The target is a helix-turn-helix domain-containing protein from Rhodospirillales.

Target sequence: MQKDINDRLAYGISQAVKATSVGRSKLYQEIKAGRLKTFKVGTRTLIATEDLSAWLSDYRSAGVETTA

Starting minibinder sequence: SEEEADAALLKSLAETSPELFKNMSIDLMEEPEILERVLKKLIKLDPKKAKKIIKKMKKIAKKLAKKDPKYKKSLEIVKKAEKEAKAAS

Computed backbone of the complex, before any changes:
């Protein structure tokens, strides 16, 4: 049984900031633009691990051509 | 600092996205220590707008604390910050 930081199914916003080193401001901008999906459980805003990973992967792939 | 960036974001969302403003407010209320530091930075950044924003956050915090006692500390922090914002504005 492994216990690592990627065991979790979803991130709270503060946890996502820590895990990605991307500031809260940028995360919320991306959420507002629809590029980063979120969902609610009760009052909490969460980001599914797969959505956070895909979002970062899109940025990594696009980092060379931010102007194209 | 992160708290300065968070304060600026909170101010911007209050004007541009009421739903995300509410979501960020609730996120901060889960972490009272961070909430307190962010509100202090918000008051420094723009005392008059801070007063309005903190009043909105107080409404949210009251609703949350009514349903769940874990938000009572955050409600008290927001009430204190409102008093400080009034004094600064």

All structures and binding changes described here are computed predictions, not laboratory measurements.

The first design carries D27A and L64I, and its predicted interaction loses strength against the starting binder. Before the change, Asp27 in binder helix 2 rests against target Ile13 and forms a salt bridge with target Arg24, while Leu64 in helix 4 touches target Thr43. The variant cannot be placed reliably on the target. Losing the negative charge is a plausible cause, but the mutations are not tested separately. The starting binder remains the parent, the best design so far on which the next is built.

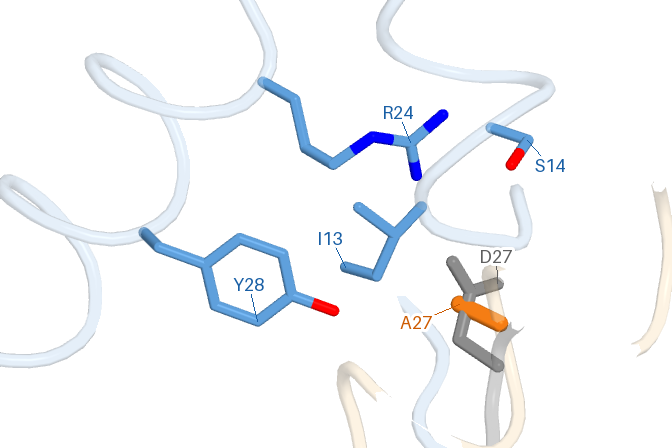
D27A beside target Ile13, Ser14, Arg24 and Tyr28, with the old side chain in gray, the new one in orange and target residues in blue. Each close-up shows one of several predicted models, with close polar atoms joined by dashes; the text follows the consensus of the predictions, so the two can differ.

For T16E, in binder helix 1, the expected effect on affinity is strongly beneficial. Thr16 hydrogen-bonds to target Lys32, and glutamate turns this into a salt bridge, probably because it offers the lysine a full negative charge on a longer arm. Nearby, binder Asp27 trades its salt bridge with target Arg24 for a hydrogen bond to target Tyr28, and binder Leu28 settles against that arginine. This design becomes the parent.

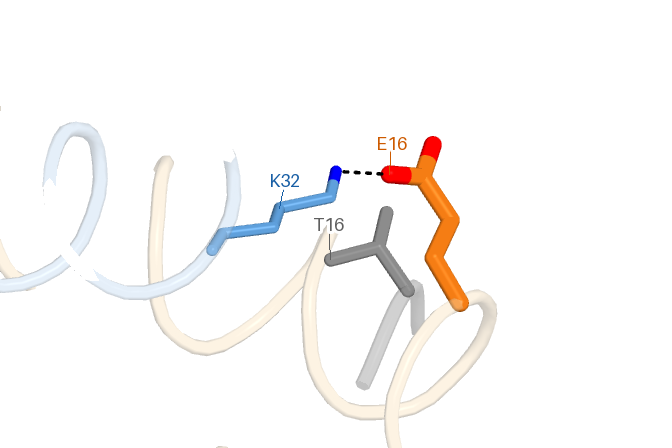
T16E shown with target Lys32.

Combining M24V with Y71I gives weaker computed binding. Met24 in binder helix 2 lies against target Arg24 and Tyr28, whereas the shorter valine reaches only the tyrosine. In helix 5, Tyr71 grazes target Thr43, and isoleucine finds no lasting partner. Other contacts rearrange, with binder Asp6 moving from target Ser25 to Arg24. Methionine's reach may matter, although either mutation could be responsible. Neither is kept.

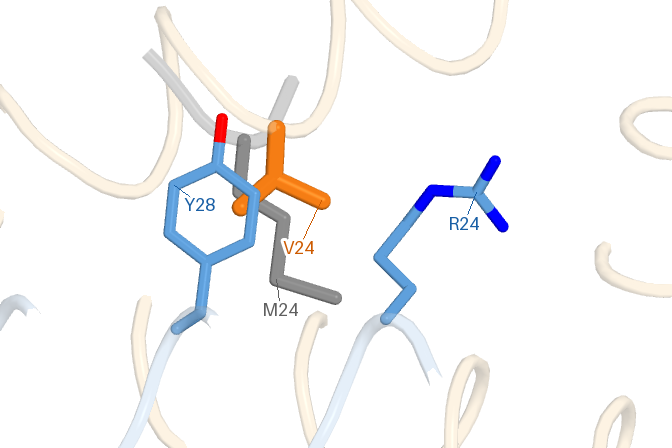
M24V shown with target Arg24 and Tyr28.

With L20F and L28F, both in binder helix 2, the modelled interaction loses strength against the parent. Phe20 keeps leucine's contact with target Lys32 and adds target Ile31, while Phe28 stays against target Arg24. However, binder Glu16 loses its salt bridge to Lys32, and binder Leu9 leaves target Gln29. The bulkier rings seem to disturb more than they contribute, and the parent stands.

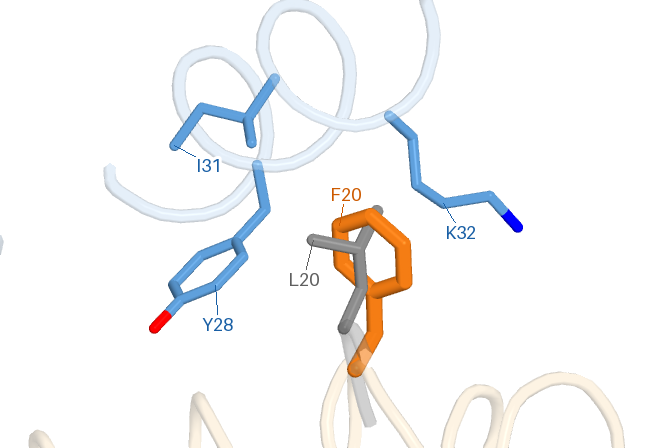
L20F shown with target Tyr28, Ile31 and Lys32.

The predicted effect of L13H and I26G on affinity is strongly detrimental. In the parent, Leu13 of helix 1 only brushes target Lys32, and Ile26 of helix 2 sits against target Thr43. No dependable complex emerges for the variant, so its contacts cannot be read. Glycine removes a packing side chain and tends to destabilize helices, which could explain the loss, though the histidine may contribute. Both mutations are dropped.

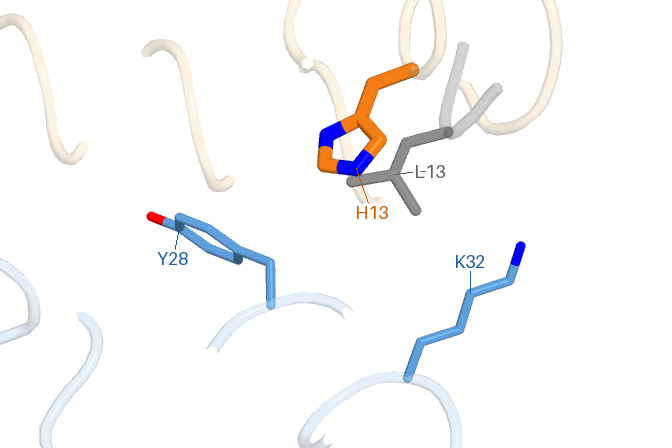
L13H shown with target Tyr28 and Lys32.

Pairing L9Y with E30D gives tighter computed binding. Tyr9 in binder helix 1 covers the same target residues as leucine did, Ser25, Tyr28 and Gln29, and Asp30 in helix 2 preserves the salt bridge to target Arg44. With the partners unchanged, the contacts do not show which mutation helps. A broad ring with a hydroxyl may suit this partly aromatic, partly polar patch. Both mutations join T16E in the parent.

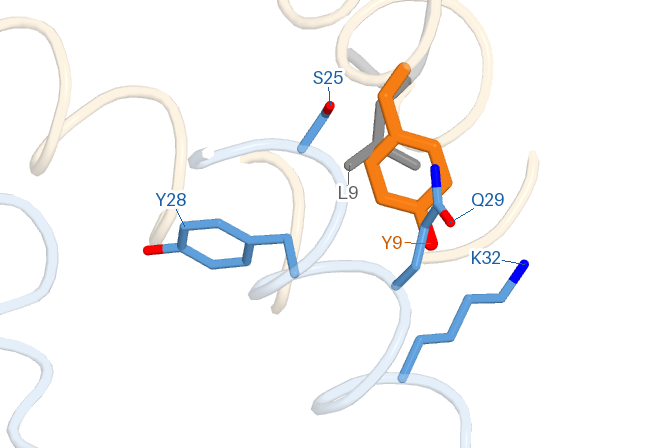
L9Y shown with target Ser25, Tyr28, Gln29 and Lys32.

The interaction made by the D27P variant is predicted to lose a great deal of strength. In the current parent, Asp27 touches target Ile13 and again pairs with target Arg24. With proline there is no trustworthy bound arrangement. Proline lacks both the charge and the backbone amide hydrogen that a helix relies on, so it may distort binder helix 2 as well as remove a contact. Asp27 stays.

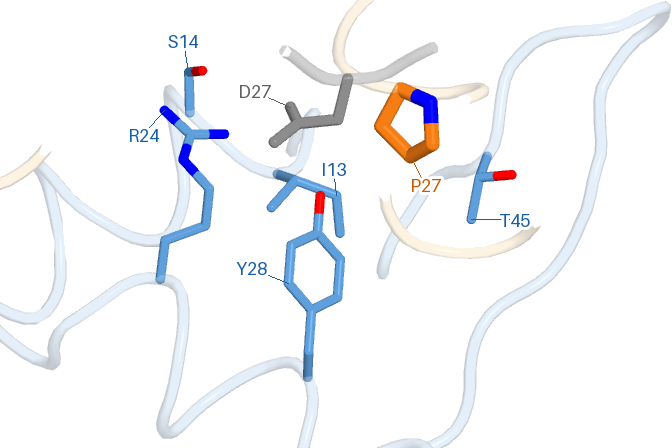
D27P shown with target Ile13, Ser14, Arg24, Tyr28 and Thr45.

For D30W, the expected effect on affinity is detrimental. Binder Asp30 forms a salt bridge with target Arg44, whereas tryptophan simply lies against the arginine. The variant also loses a close approach between binder Lys70 and Arg44, both positive, yet that relief evidently does not compensate. An acid appears to suit this arginine better than an aromatic ring, and the parent is unchanged.

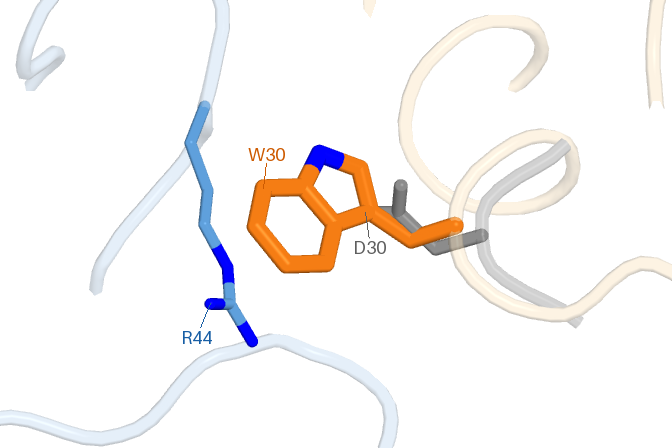
D30W shown with target Arg44.

Binding is computed to be tighter with D30E and K70M. Binder position 30 returns to its original glutamate and keeps the salt bridge to target Arg44. In helix 5, Lys70 holds a positive charge near that same arginine, while the neutral methionine makes no persistent target contact. The gain may come from removing repulsion, from glutamate's longer reach, or from both. This design becomes the parent, now differing from the start by L9Y, T16E and K70M.

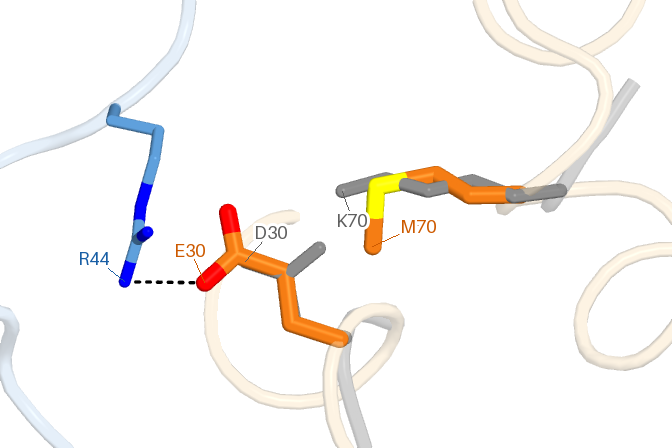
D30E and K70M shown with target Arg44.

With L20N and I26K, the modelled interaction is far weaker than the parent's. Binder Leu20 nestles against target Tyr28 and Lys32, and binder Ile26 against target Thr43. Once both become polar, the prediction no longer settles on a credible complex. Helix 2 probably depends on hydrophobic packing at one or both sites, and neither mutation is carried forward.

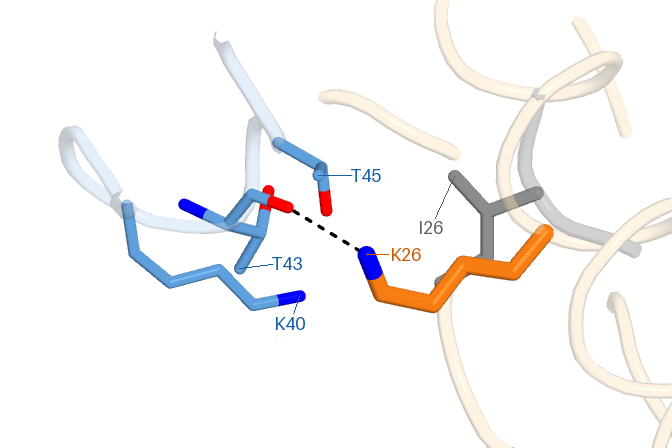
I26K shown with target Lys40, Thr43 and Thr45.

The predicted effect of N23Y on affinity is detrimental. Asn23 in binder helix 2 touches target Tyr28, makes a backbone hydrogen bond to it, and also hydrogen-bonds to target Lys40. Tyrosine retains the backbone bond but gives up the packing against Tyr28 and merely leans on Lys40. The small amide seems better shaped to serve both partners, so Asn23 remains.

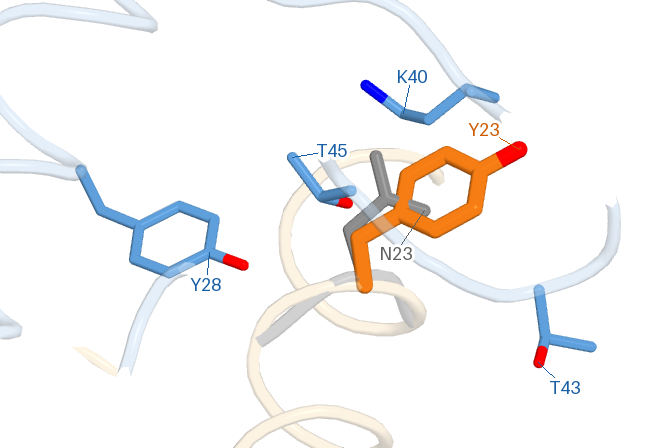
N23Y shown with target Tyr28, Lys40, Thr43 and Thr45.

D6Y gives much weaker computed binding. Asp6 in binder helix 1 forms a salt bridge with target Arg24 and a hydrogen bond to the backbone of target Ser25. The tyrosine variant has no reliable placement on the target. A compact carboxylate can satisfy a positive side chain and a backbone amide together, which a large neutral ring is unlikely to manage. The mutation is discarded.

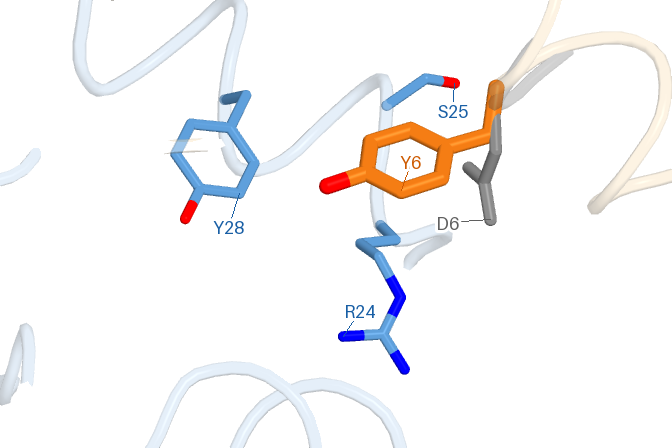
D6Y shown with target Arg24, Ser25 and Tyr28.

The interaction made by the L20M variant loses much of its predicted strength against the parent. Methionine keeps leucine's contacts with target Tyr28 and Lys32 and extends to target Ile31, but binder Asn23 no longer packs against Tyr28. That change alone hardly explains so large a loss. As with phenylalanine here, reaching Ile31 comes with a disturbed neighboring contact, suggesting that fit matters more than reach. Leu20 stays.

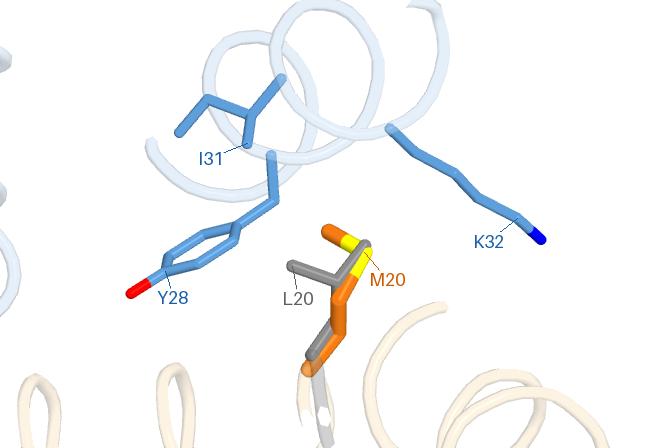
L20M shown with target Tyr28, Ile31 and Lys32.

For E16D with I26K, the expected effect on affinity is strongly detrimental. Binder Asp16 still forms the salt bridge to target Lys32. Binder Lys26, however, replaces isoleucine's packing against target Thr43 with a positive charge close to target Lys40, and binder Glu31 loses touch with target Ser14. Repulsion is a likely cause and fits the earlier design containing I26K, although neither design isolates that mutation. The parent is retained.

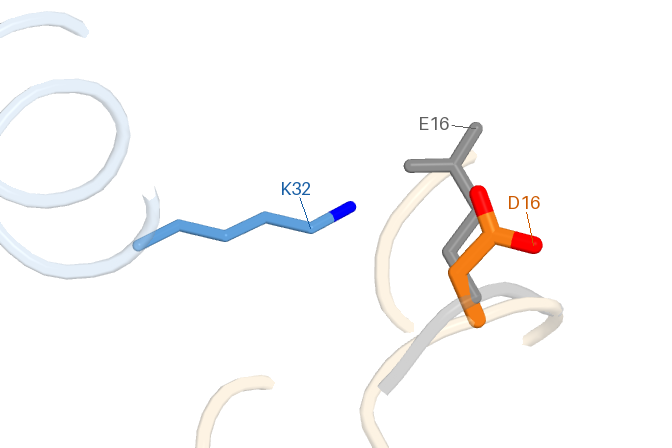
E16D shown with target Lys32.

Binding is computed to be much weaker with Y9H. Histidine at binder position 9 meets target Ser25, Tyr28 and Gln29 just as tyrosine does, so the contacts do not account for the drop. Its smaller, more polar ring may bury this surface less effectively. The parent keeps Tyr9.

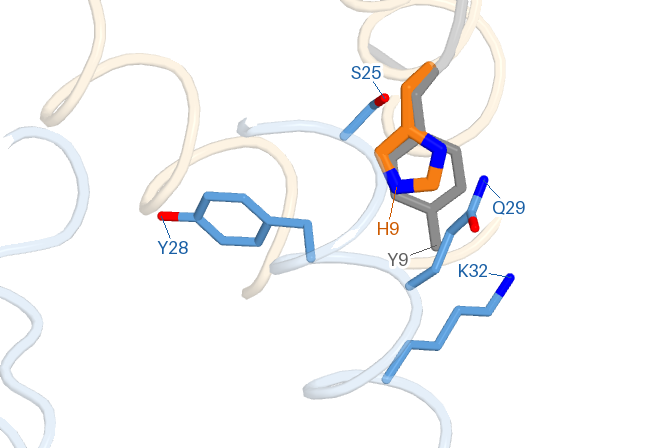
Y9H shown with target Ser25, Tyr28, Gln29 and Lys32.

With A5K and L28R, the predicted interaction loses a great deal of strength. Ala5 in binder helix 1 makes only glancing contact with target Ser25, while Leu28 in helix 2 lies against target Arg24. The variant's position on the target is uncertain. Both mutations add positive charge, and an arginine facing Arg24 could well be repelled, but their shares cannot be separated. Neither is kept.

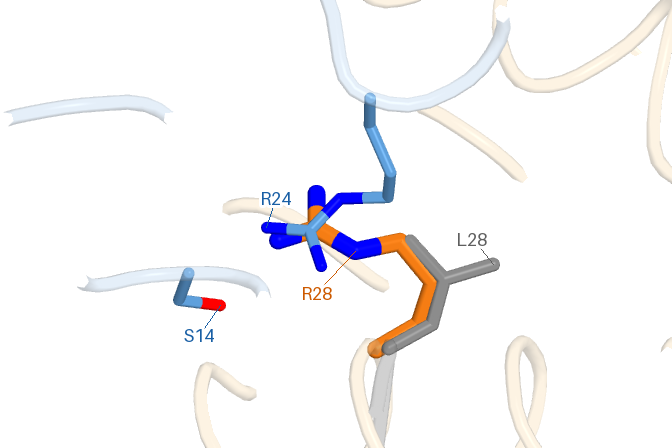
L28R shown with target Ser14 and Arg24.

The modelled effect of L20A on affinity is strongly detrimental. Binder Leu20 reaches target Tyr28 and Lys32, whereas alanine makes no stable contact. Binder Glu16 also loses its salt bridge to Lys32, and binder Asn23 loses both its packing and its backbone hydrogen bond with Tyr28. A new hydrogen bond from binder Tyr71 to target Thr43 does not make up the difference. Leucine appears to hold the neighboring contacts in register, and it is retained.

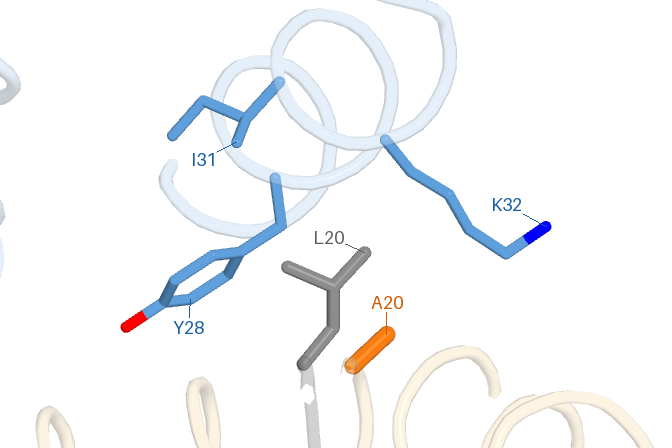
L20A shown with target Tyr28, Ile31 and Lys32.

The best design overall carries L9Y, T16E and K70M. Its interface is modelled with confidence, and it is predicted to bind far more tightly than the starting binder.

Final minibinder sequence: SEEEADAAYLKSLAEESPELFKNMSIDLMEEPEILERVLKKLIKLDPKKAKKIIKKMKKIAKKLAKKDPMYKKSLEIVKKAEKEAKAAS

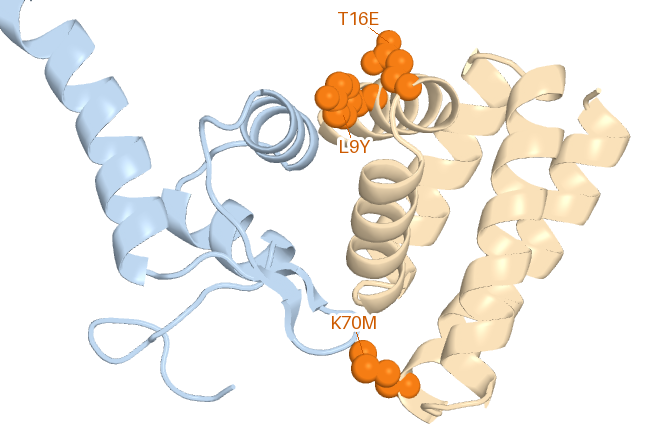
The whole final complex, with the target in pale blue, the binder in pale orange and the side chains that differ from the start as orange spheres.

Against this target, the predictions favor a binder whose first two helices surround well-fitted hydrophobic side chains with acids. Binder Asp6 pairs with target Arg24, Glu16 with target Lys32, and Glu30 with target Arg44, with Glu16 giving the clearest individual gain. Binder Asp27 serves target Ile13 and either Arg24 or Tyr28, and the small amide of binder Asn23 links target Tyr28 and Lys40.

Around target Tyr28, the favored binder side chains are tyrosine at 9, methionine at 24 and especially leucine at 20, where every replacement tried comes with weaker predicted binding. Binder Ile26 and Leu28 add nonpolar contacts with target Thr43 and Arg24, although the evidence for them, as for Met24, comes from paired mutations. The predictions argue against proline or glycine in helix 2 and against aromatic rings in place of the polar residues at binder positions 6, 23 and 30. More tentatively, they favor keeping positive charge away from binder positions 26, 28 and 70, which lie near the target's own lysines and arginines.